# Mutating an antibody Fv against an acyl carrier protein

Target, an acyl carrier protein from Actinomycetes (residues written without a prefix): MPASDKTLDDVAEQLVAIWKSVLKTSDIDPDSNLHDLGATSLAAVRIRSRVRAQLGKEIDIVALLEHPTPRELAVLVVDAPAWSGPQAWHQIEWTPGV

Starting Fv (heavy chain H: and light chain L:, each numbered sequentially): VH: EVQLVESGGGLVQPGGSLRLSCAASGFNFDDYVMHWVRQAPGKGLEWLGEILAAFDITDYADSVKGRFTISADTSKNTAYLQMNSLRAEDTAVYYCARTSLLSDNEGFDYWGQGTLVTVSS VL: DIQMTQSPSSLSASVGDRVTITCRASQDISDYLAWYQQKPGKAPKLLIYSADTLESGVPSRFSGSGSGTDFTLTISSLQPEDFATYYCQQYLTNPYTFGQGTKVEIK

Computed backbone of the complex, before any changes:
């Protein structure tokens, strides 16, 4: 299901910013491909984690690698399930006897 | 409250082995990279390696590659440093530390108290 | 590997002094630099990341500056709790490397 063109453009722009931050370069546009940029496994995991934190969305790491540009990934991100948050194992302390 | 607690340090003979633990609490282990850093007595800090526990992805400094192994048990929220073929120059305080996967802050924002490893005959 | 060289190795200062510590990287690391404070018998504590951004809870008397290869940590008015050893660290690429440290002592 497509979002509005403006919503897709906004998500793609945020993904460009995420690419720039994670890959530590300003030379990124919506068609910049992770494979061409030599991105590491750590970089891919960081991008997924930033999508969680900044966009509130859960993206599978394999899906990210199969859609390795901001433009391609934006389509998936718009429709992705909500990330449940950095929830906490610290909340499990309410269990009696611990 | 965020805590990192190292344990397992002690006296060991050259050529020996020792396993250190870093028990974490107060945060989701999946959202962080865990690091091991050591500091020889009176010396500076040396990064040893890292692990992304959720994916079992590791990297090591050349000085310990092949001798040290980093692992994690996400169900226990604990990282490990297995040290083999220990040498006198491995004598140090060993720290674990974390960096966030969620933000641009790639500083090591929490450190454990450290555990002392002494390699001596 | 990227070498990080701090200057000076040690300094003596009085409470209220302005203290400046420099850190030089062997290659351009942009702003991927952190500063840490370490007191005897304690773990390092993050002060600054991204060369100039204060970690949460760090007093505003601490500031960082620089980009590329030359970086500075400044303490605008030294307090008794600031006597410690300070380390810079690059995080552009693995292996992460630290400067050799700068010990700030009471005069």
């Amino acid at each position: 299901m497509p979002a509005s063109d403006k919503t897709l453009d906004d998500v793609a722009e945020q993904l460009v910013a995420i690419w720039k931050s994670v890959l530590k370069t300003s030379d990124i546009d919506p068609d910049s491909n992770l494979h061409d940029l030599g991105a590491t496994s750590l970089a891919a995991v960081r991008i997924r984690s930033r999508v969680r934190a900044q966009l509130g969305k859960e993206i599978d790491i394999v899906a990210l690698l199969e859609h390795p540009t901001p433009r391609e990934l934006a389509v998936l991100v718009v429709d992705a399930p909500a990330w449940s948050g950095p929830q906490a194992w610290h909340q499990i302390e309410w269990t009696p006897g611990v | 409250e965020v805590q990192l607690v190292e344990s397992g340090g002690g006296l060991v003979q050259p050529g020996g082995s020792l396993r250190l633990s870093c028990a974490a609490s107060g945060f989701n282990f999946d959202d962080y990279v865990m690091h091991w850093v050591r500091q020889a007595p009176g010396k500076g800090l040396e990064w040893l390696g890292e692990i992304l526990a959720a994916f079992d992805i590791t990297d090591y400094a050349d000085s310990v590659k092949g001798r040290f192994t980093i692992s994690a048990d996400t169900s226990k929220n604990t990282a490990y440093l297995q040290m083999n073929s220990l040498r006198a120059e491995d004598t140090a305080v060993y720290y674990c530390a974390r960096t966030s996967l969620l933000s641009d802050n790639e500083g090591f924002d929490y450190w454990g108290q450290g555990t002392l490893v002494t390699v001596s005959s | 590997d990227i070498q990080m060289t701090q200057s000076p190795s040690s300094l003596s200062a009085s409470v209220g002094d302005r203290v400046t510590i420099t850190c030089r990287a062997s290659q351009d690391i942009s702003d991927y630099l952190a500063w840490y404070q370490q007191k005897p018998g304690k773990a390092p504590k993050l002060l600054i990341y991204s060369a100039d951004t204060l970690e949460s809870g760090v007093p505003s008397r601490f500031s960082g500056s620089g980009s590329g290869t030359d970086f500075t940590l400044t303490i605008s008015s030294l307090q008794p709790e600031d006597f410690a050893t300070y380390y810079c660290q690059q995080y552009l690429t693995n292996p992460y490397t630290f400067g050799q440290g700068t010990k700030v002592e009471i005069k």

Every structure described here, and every gain, loss or neutral effect, was computed rather than measured.

## Step 1

The prediction for L:L92Y read as a probable gain in affinity. In CDR-L3, tyrosine lay against K24 as leucine had, while the H:S100 backbone hydrogen bond to R46 disappeared. These contacts did not explain the gain. The variant became the reference.

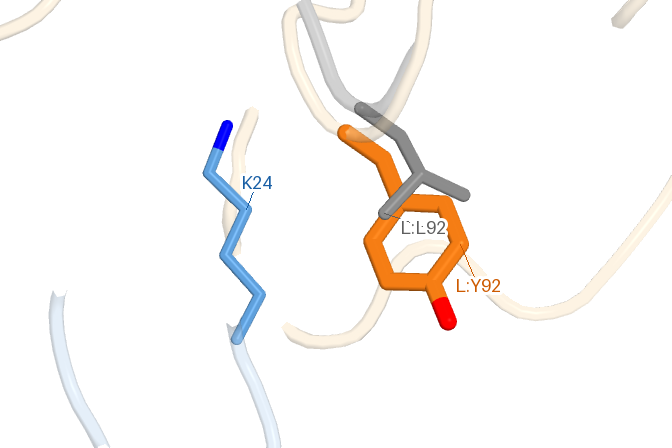
L:L92Y beside K24, with the old side chain gray, the new one orange and the target blue. In every panel, a dashed line is a polar contact in that particular model; the description keeps to bonds found in a majority of the models.

## Step 2

When H:T99E + L:E55Q was modeled, binding appeared unaffected. In CDR-H3, H:E99 turned a faint contact with R46 into a salt bridge, and H:E106 gained one with R50. Position L:55 in CDR-L2 engaged the target in neither form. The added salt bridges brought no evident benefit, and the reference stayed.

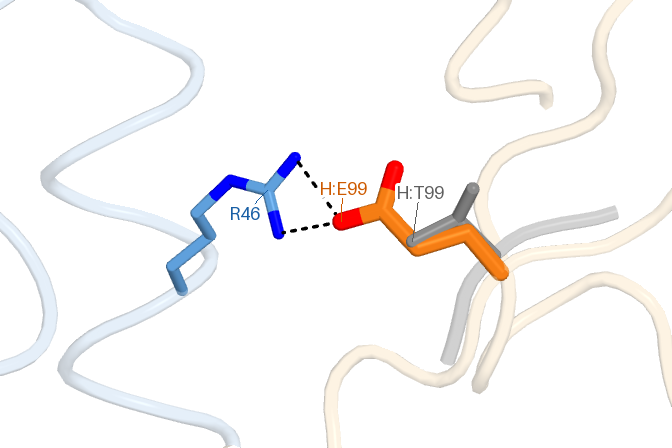
H:T99E beside target R46.

## Step 3

Swapping in H:L101Q + H:S103N + H:E106W + L:Y92E gave a weaker predicted binder. The pose changed. H:Q101 exchanged packing against R46 for hydrogen bonds with R48 and R52, and H:N103 grazed W83 and P86 instead of R50. H:W106 rested on L42 and V45, and L:E92 made a backbone hydrogen bond with R46. Both positions had previously held K24, so losing that anchor may have contributed. The set was dropped.

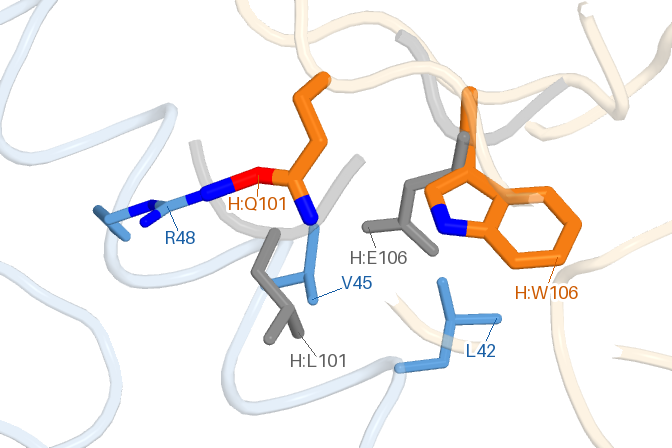
H:L101Q + H:E106W with L42, V45 and R48, the old binder overlaid on the new pose.

## Step 4

For H:D30Q + L:Y32L, predicted affinity came back sharply down. In the reference, H:D30 of CDR-H1 had only brushed R48, while L:Y32 of CDR-L1 lay against K24. The variant could not be placed reliably and was discarded. Losing the ring beside the lysine was a plausible cause, though neither mutation was tested alone.

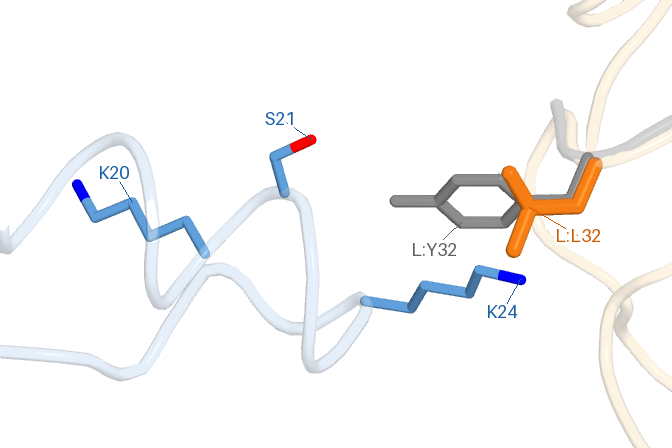
L:Y32L overlaid on the earlier pose, near K20, S21 and K24.

## Step 5

In this binder, H:L52V + H:F55Y + H:E106D + L:Y32D reduced predicted binding. In CDR-H2, the shorter H:V52 hardly reached L42 and V45, while H:Y55 stayed against V45 and I61 and hydrogen-bonded to R48. The H:106 salt bridge moved from K24 to R46, L:D32 replaced packing against K24 with a salt bridge, and H:L101 picked up V45. The new contacts perhaps failed to repay the lost packing, and the reference stood.

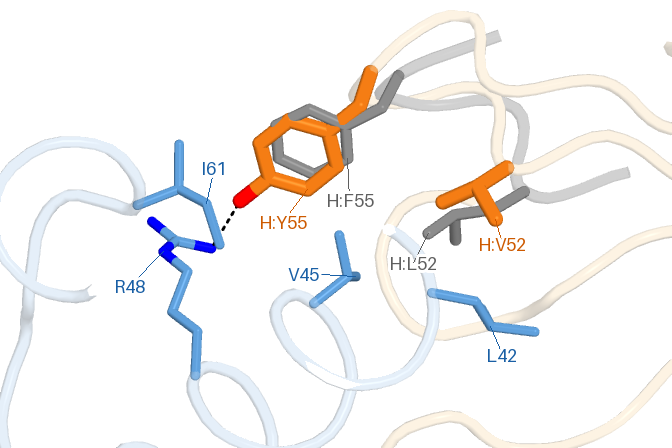
H:F55Y + H:L52V with L42, V45, R48 and I61.

## Step 6

Relative to the reference, H:D31S + H:L102I was predicted to strongly disfavor complex formation. H:D31 had formed a salt bridge with R52, and H:L102 had nestled against S49, A53 and W83. No dependable pose emerged, so the lost charge and isoleucine's different branching both remained possible causes. Neither mutation was kept.

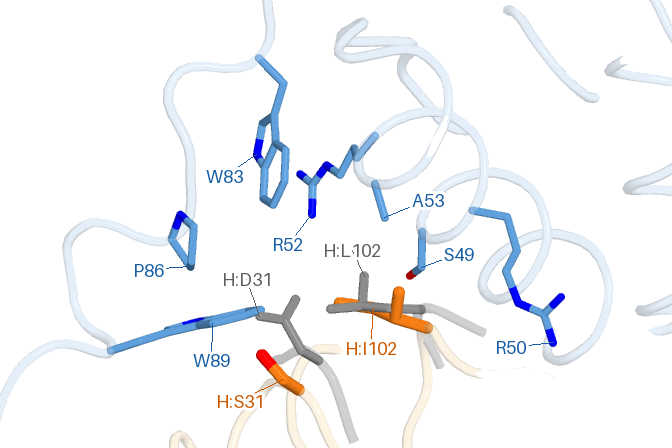
H:L102I + H:D31S among target residues including S49, R52, A53 and W83.

## Step 7

The computed verdict on H:D104Y was a large loss in affinity. This CDR-H3 aspartate had made only glancing contact with S21 and R50 in the reference, yet tyrosine left the pose unresolved and was rejected. A small acidic side chain probably suited the space beside R50 better than a bulky neutral ring.

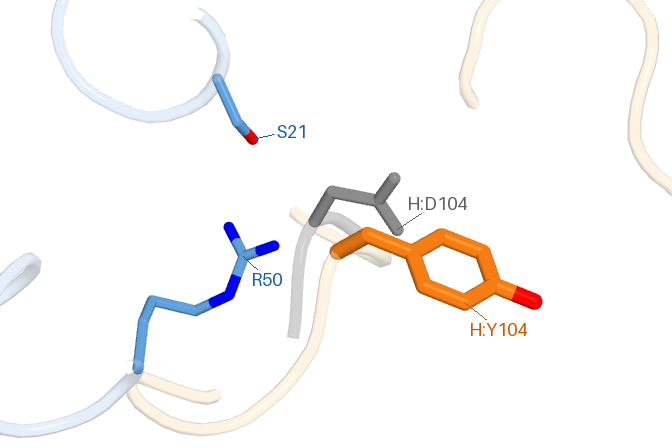
H:D104Y overlaid on the earlier pose, near S21 and R50.

## Step 8

Modeling H:D104Y + L:Y91W suggested severely impaired binding. L:Y91 had made a backbone hydrogen bond with K24, but its fate was unclear because the pose was again uncertain. Since H:D104Y alone had caused a large loss, this said little about tryptophan. The reference remained.

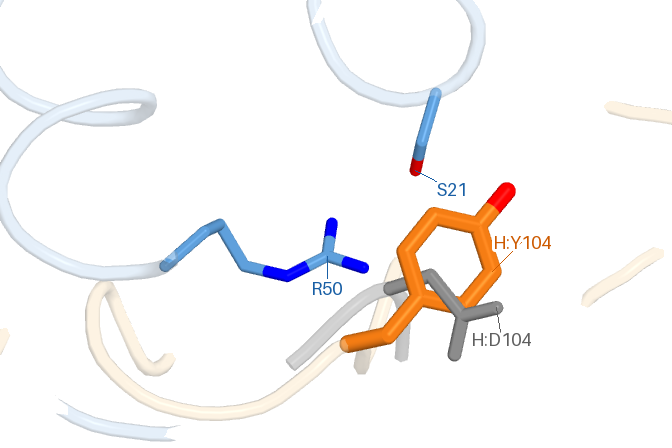
H:D104Y from the double mutant, overlaid on the earlier pose beside S21 and R50.

## Step 9

Introducing H:A54E + H:I57L made a much stronger predicted binder. In CDR-H2, glutamate reached R48 to form a salt bridge where alanine had made no lasting contact, and H:L57 kept the packing against S41. The H:S100 backbone bond to R46 returned, while the H:D31 bridge to R52 was lost. The new charge pair was the likeliest explanation, although the mutations were not separated. This became the reference.

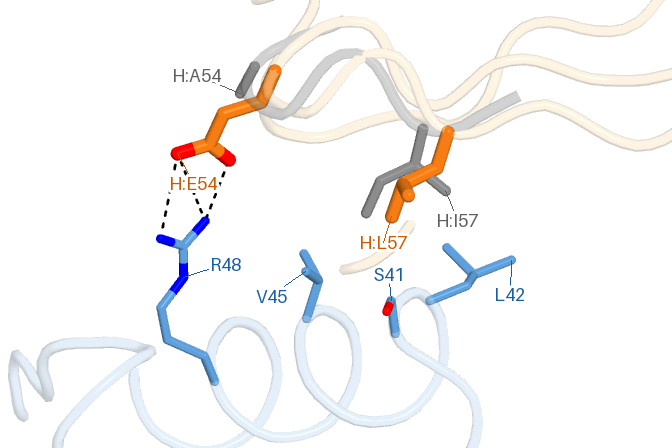
H:I57L + H:A54E with S41, L42, V45 and R48.

## Step 10

With H:V33E + H:L52I + H:D56G + H:S103T, computed affinity went up. In CDR-H1, H:E33 formed a salt bridge with R46, which valine had only skimmed. H:E50 also paired with R46, while H:S100 and H:E106 let go of it. H:I52 still covered L42 and V45, H:L57 gained L42, and H:56 stayed out of contact. H:T103 turned a marginal contact with R50 into a backbone hydrogen bond, and H:L101 made one too. No single mutation could be credited, and all four entered the reference.

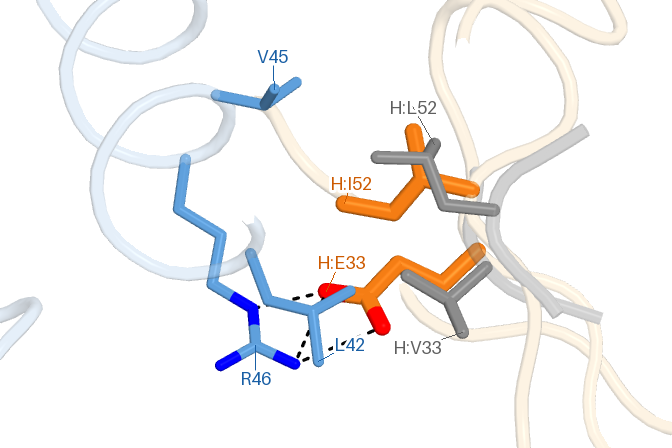
H:L52I + H:V33E with L42, V45 and R46.

## Step 11

In this background, L:Y96L did not appreciably alter predicted binding. The CDR-L3 tyrosine had only grazed K24 and R46, and leucine made no consistent contact, so there was apparently little to lose. The reference was retained.

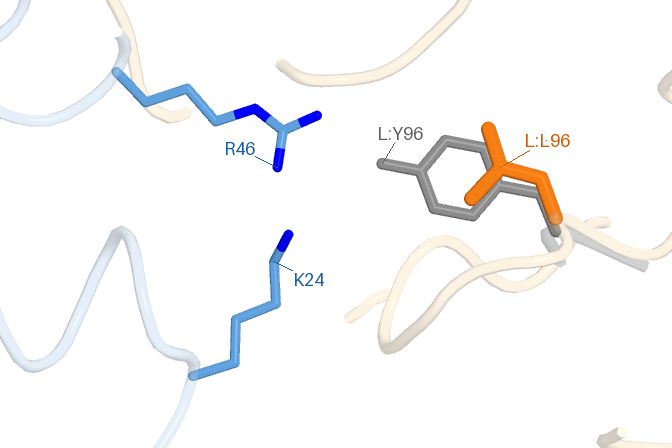
L:Y96L near K24 and R46.

## Step 12

Against the reference, H:E106D + L:Y92K seemed to leave modeled complex formation unchanged. The shorter H:D106 kept the salt bridge with K24 but lost that with R50, and L:K92 only brushed K24 where tyrosine had packed. Those contacts appeared dispensable here, but the pair was not adopted.

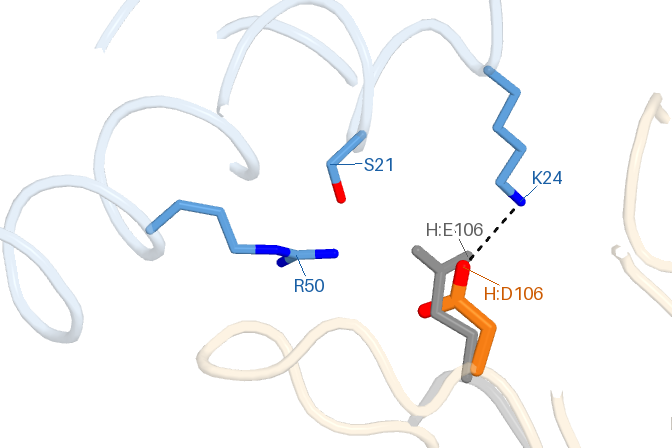
H:E106D with S21, K24 and R50.

## Step 13

The prediction for H:N28T + H:E106D indicated no real difference. In CDR-H1, H:28 traded a faint contact with Q87 for one with W89. H:D106 again held K24 and released R50, suggesting that either acid could serve. The reference stayed.

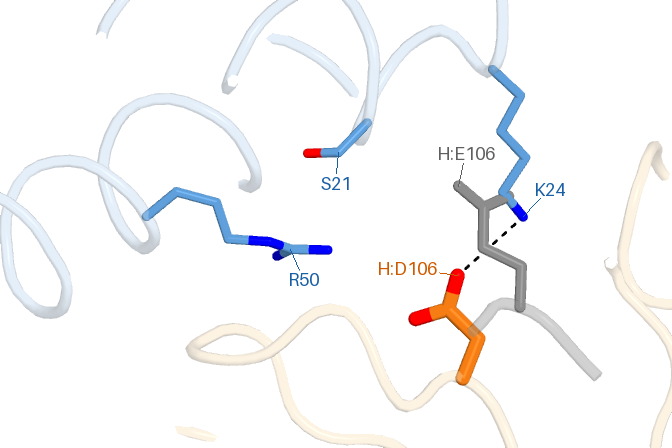
H:E106D beside target S21, K24 and R50.

## Step 14

Modeled alone, L:Y92K appeared to leave binding unaffected. Lysine lay against K24 as tyrosine had, despite the shared charge, perhaps through its hydrocarbon stem. A ring was evidently not required at L:92 in this background, though the reference kept it.

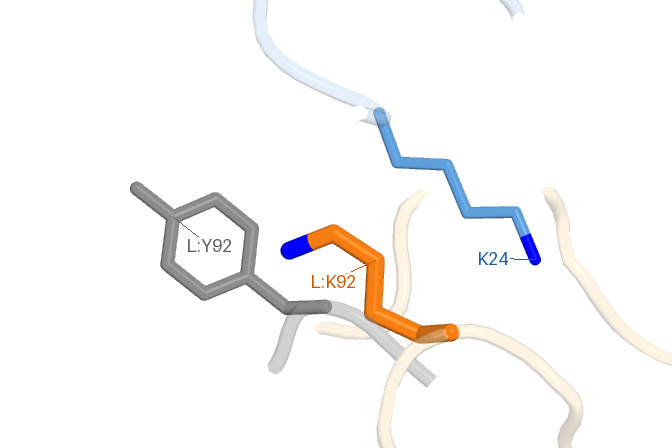
L:Y92K beside K24.

## Step 15

Swapping in L:Y32F + L:T53N + L:Y92K + L:Y96L gave about an equally good predicted binder. L:F32 and L:K92 preserved the packing against K24, suggesting that the L:Y32 hydroxyl was unnecessary. L:53 in CDR-L2 remained uninvolved, and L:96 lost its slight contacts with K24 and R46. None was carried forward.

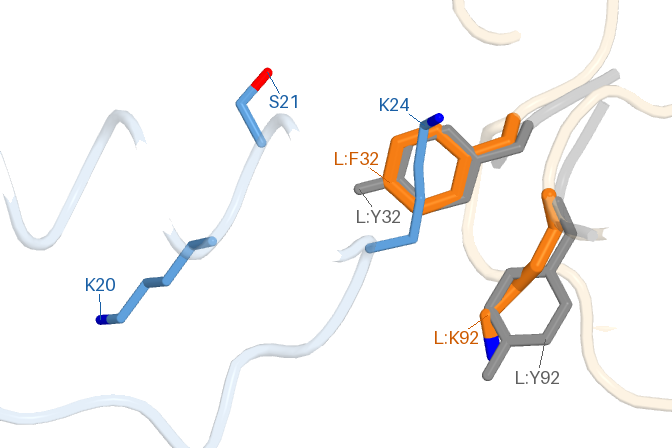
L:Y32F + L:Y92K with K20, S21 and K24.

## Step 16

For H:E54K, predicted affinity fell steeply. The salt bridge with R48 gave way to a positive charge close to that arginine, presumably replacing attraction with repulsion. This single mutation supported a role for charge at H:54, and the reference kept glutamate.

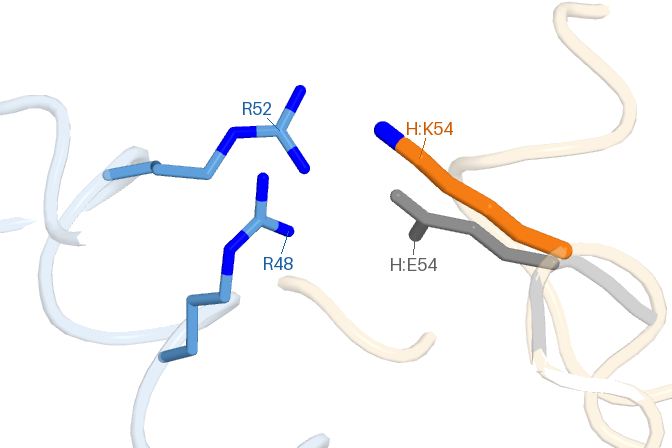
H:E54K near R48 and R52.

## Step 17

Here, H:D31R + H:I52T + H:T103V + L:Y92L greatly reduced predicted binding. In the reference, H:D31 had grazed W83, H:I52 had covered L42 and V45, H:T103 had made a backbone hydrogen bond with R50, and L:Y92 had rested on K24. Adding arginine near a basic surface or threonine at a hydrophobic patch could have hurt, but without a trustworthy pose the cause stayed open. The set was discarded.

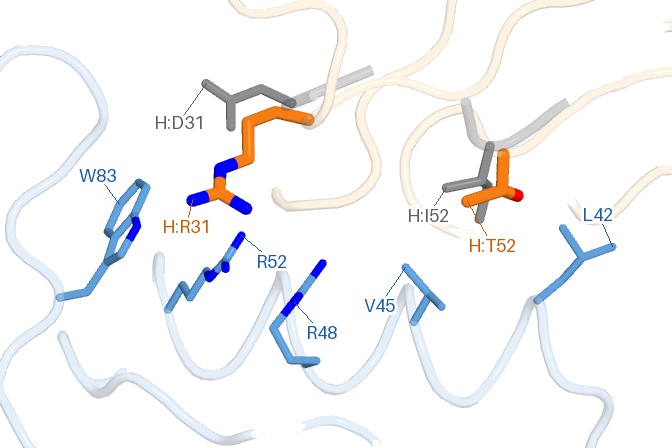
H:D31R + H:I52T overlaid on the earlier pose, with L42, V45, R48, R52 and W83.

## Step 18

Compared with the reference, H:D30N + L:T93S left predicted complex formation about the same. Neither position, in CDR-H1 and CDR-L3 respectively, held a stable contact before or after, consistent with the neutral result. The reference was unchanged.

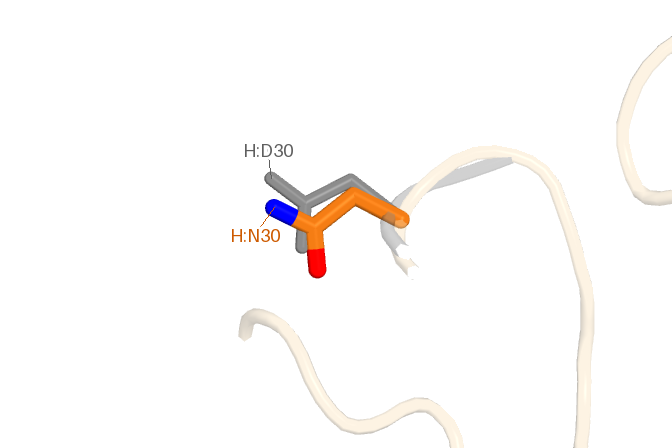
H:D30N, with no target residue close enough to draw.

## The final design and what the predictions favored

The best design came from step 10 and was predicted to bind far better than the start, with a confidently modeled interface. It carried H:V33E + H:L52I + H:A54E + H:D56G + H:I57L + H:S103T + L:L92Y.

Final sequence: VH: EVQLVESGGGLVQPGGSLRLSCAASGFNFDDYEMHWVRQAPGKGLEWLGEIIAEFGLTDYADSVKGRFTISADTSKNTAYLQMNSLRAEDTAVYYCARTSLLTDNEGFDYWGQGTLVTVSS VL: DIQMTQSPSSLSASVGDRVTITCRASQDISDYLAWYQQKPGKAPKLLIYSADTLESGVPSRFSGSGSGTDFTLTISSLQPEDFATYYCQQYYTNPYTFGQGTKVEIK

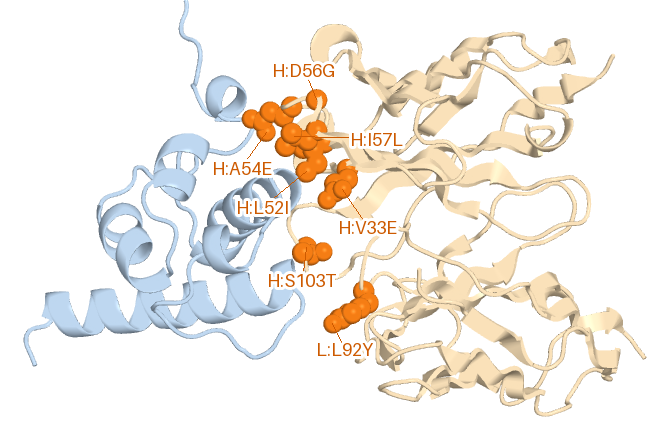
The final complex, with the target pale blue, the binder pale orange and side chains that differ from the start as orange spheres.

The predictions favored acidic side chains facing the target's basic residues: H:E33 and H:E50 at R46, H:E54 at R48, H:D104 at R50 and neighboring S21, and either glutamate or aspartate at H:106 for K24. An added salt bridge did not guarantee a gain, as the variant carrying H:T99E showed.

They also favored hydrophobic packing alongside those charges: leucine or isoleucine at H:52 over L42 and V45, H:F55 against V45 and I61, and H:L57 against S41 and L42. In CDR-H3, H:L101 lay along R46 and H:L102 against S49 and A53, with backbone hydrogen bonds linking H:101 and H:103 to R50. The light chain held K24 with an aromatic ring at L:32, a backbone hydrogen bond at L:91, and tyrosine or lysine at L:92.

The clearest things to avoid were a positive charge at H:54 and a bulky ring in place of H:D104. Less certainly, because they were tried only in combinations, the predictions argued against smaller or polar residues at H:52, a nonaromatic L:32, and replacing the CDR-H3 leucines.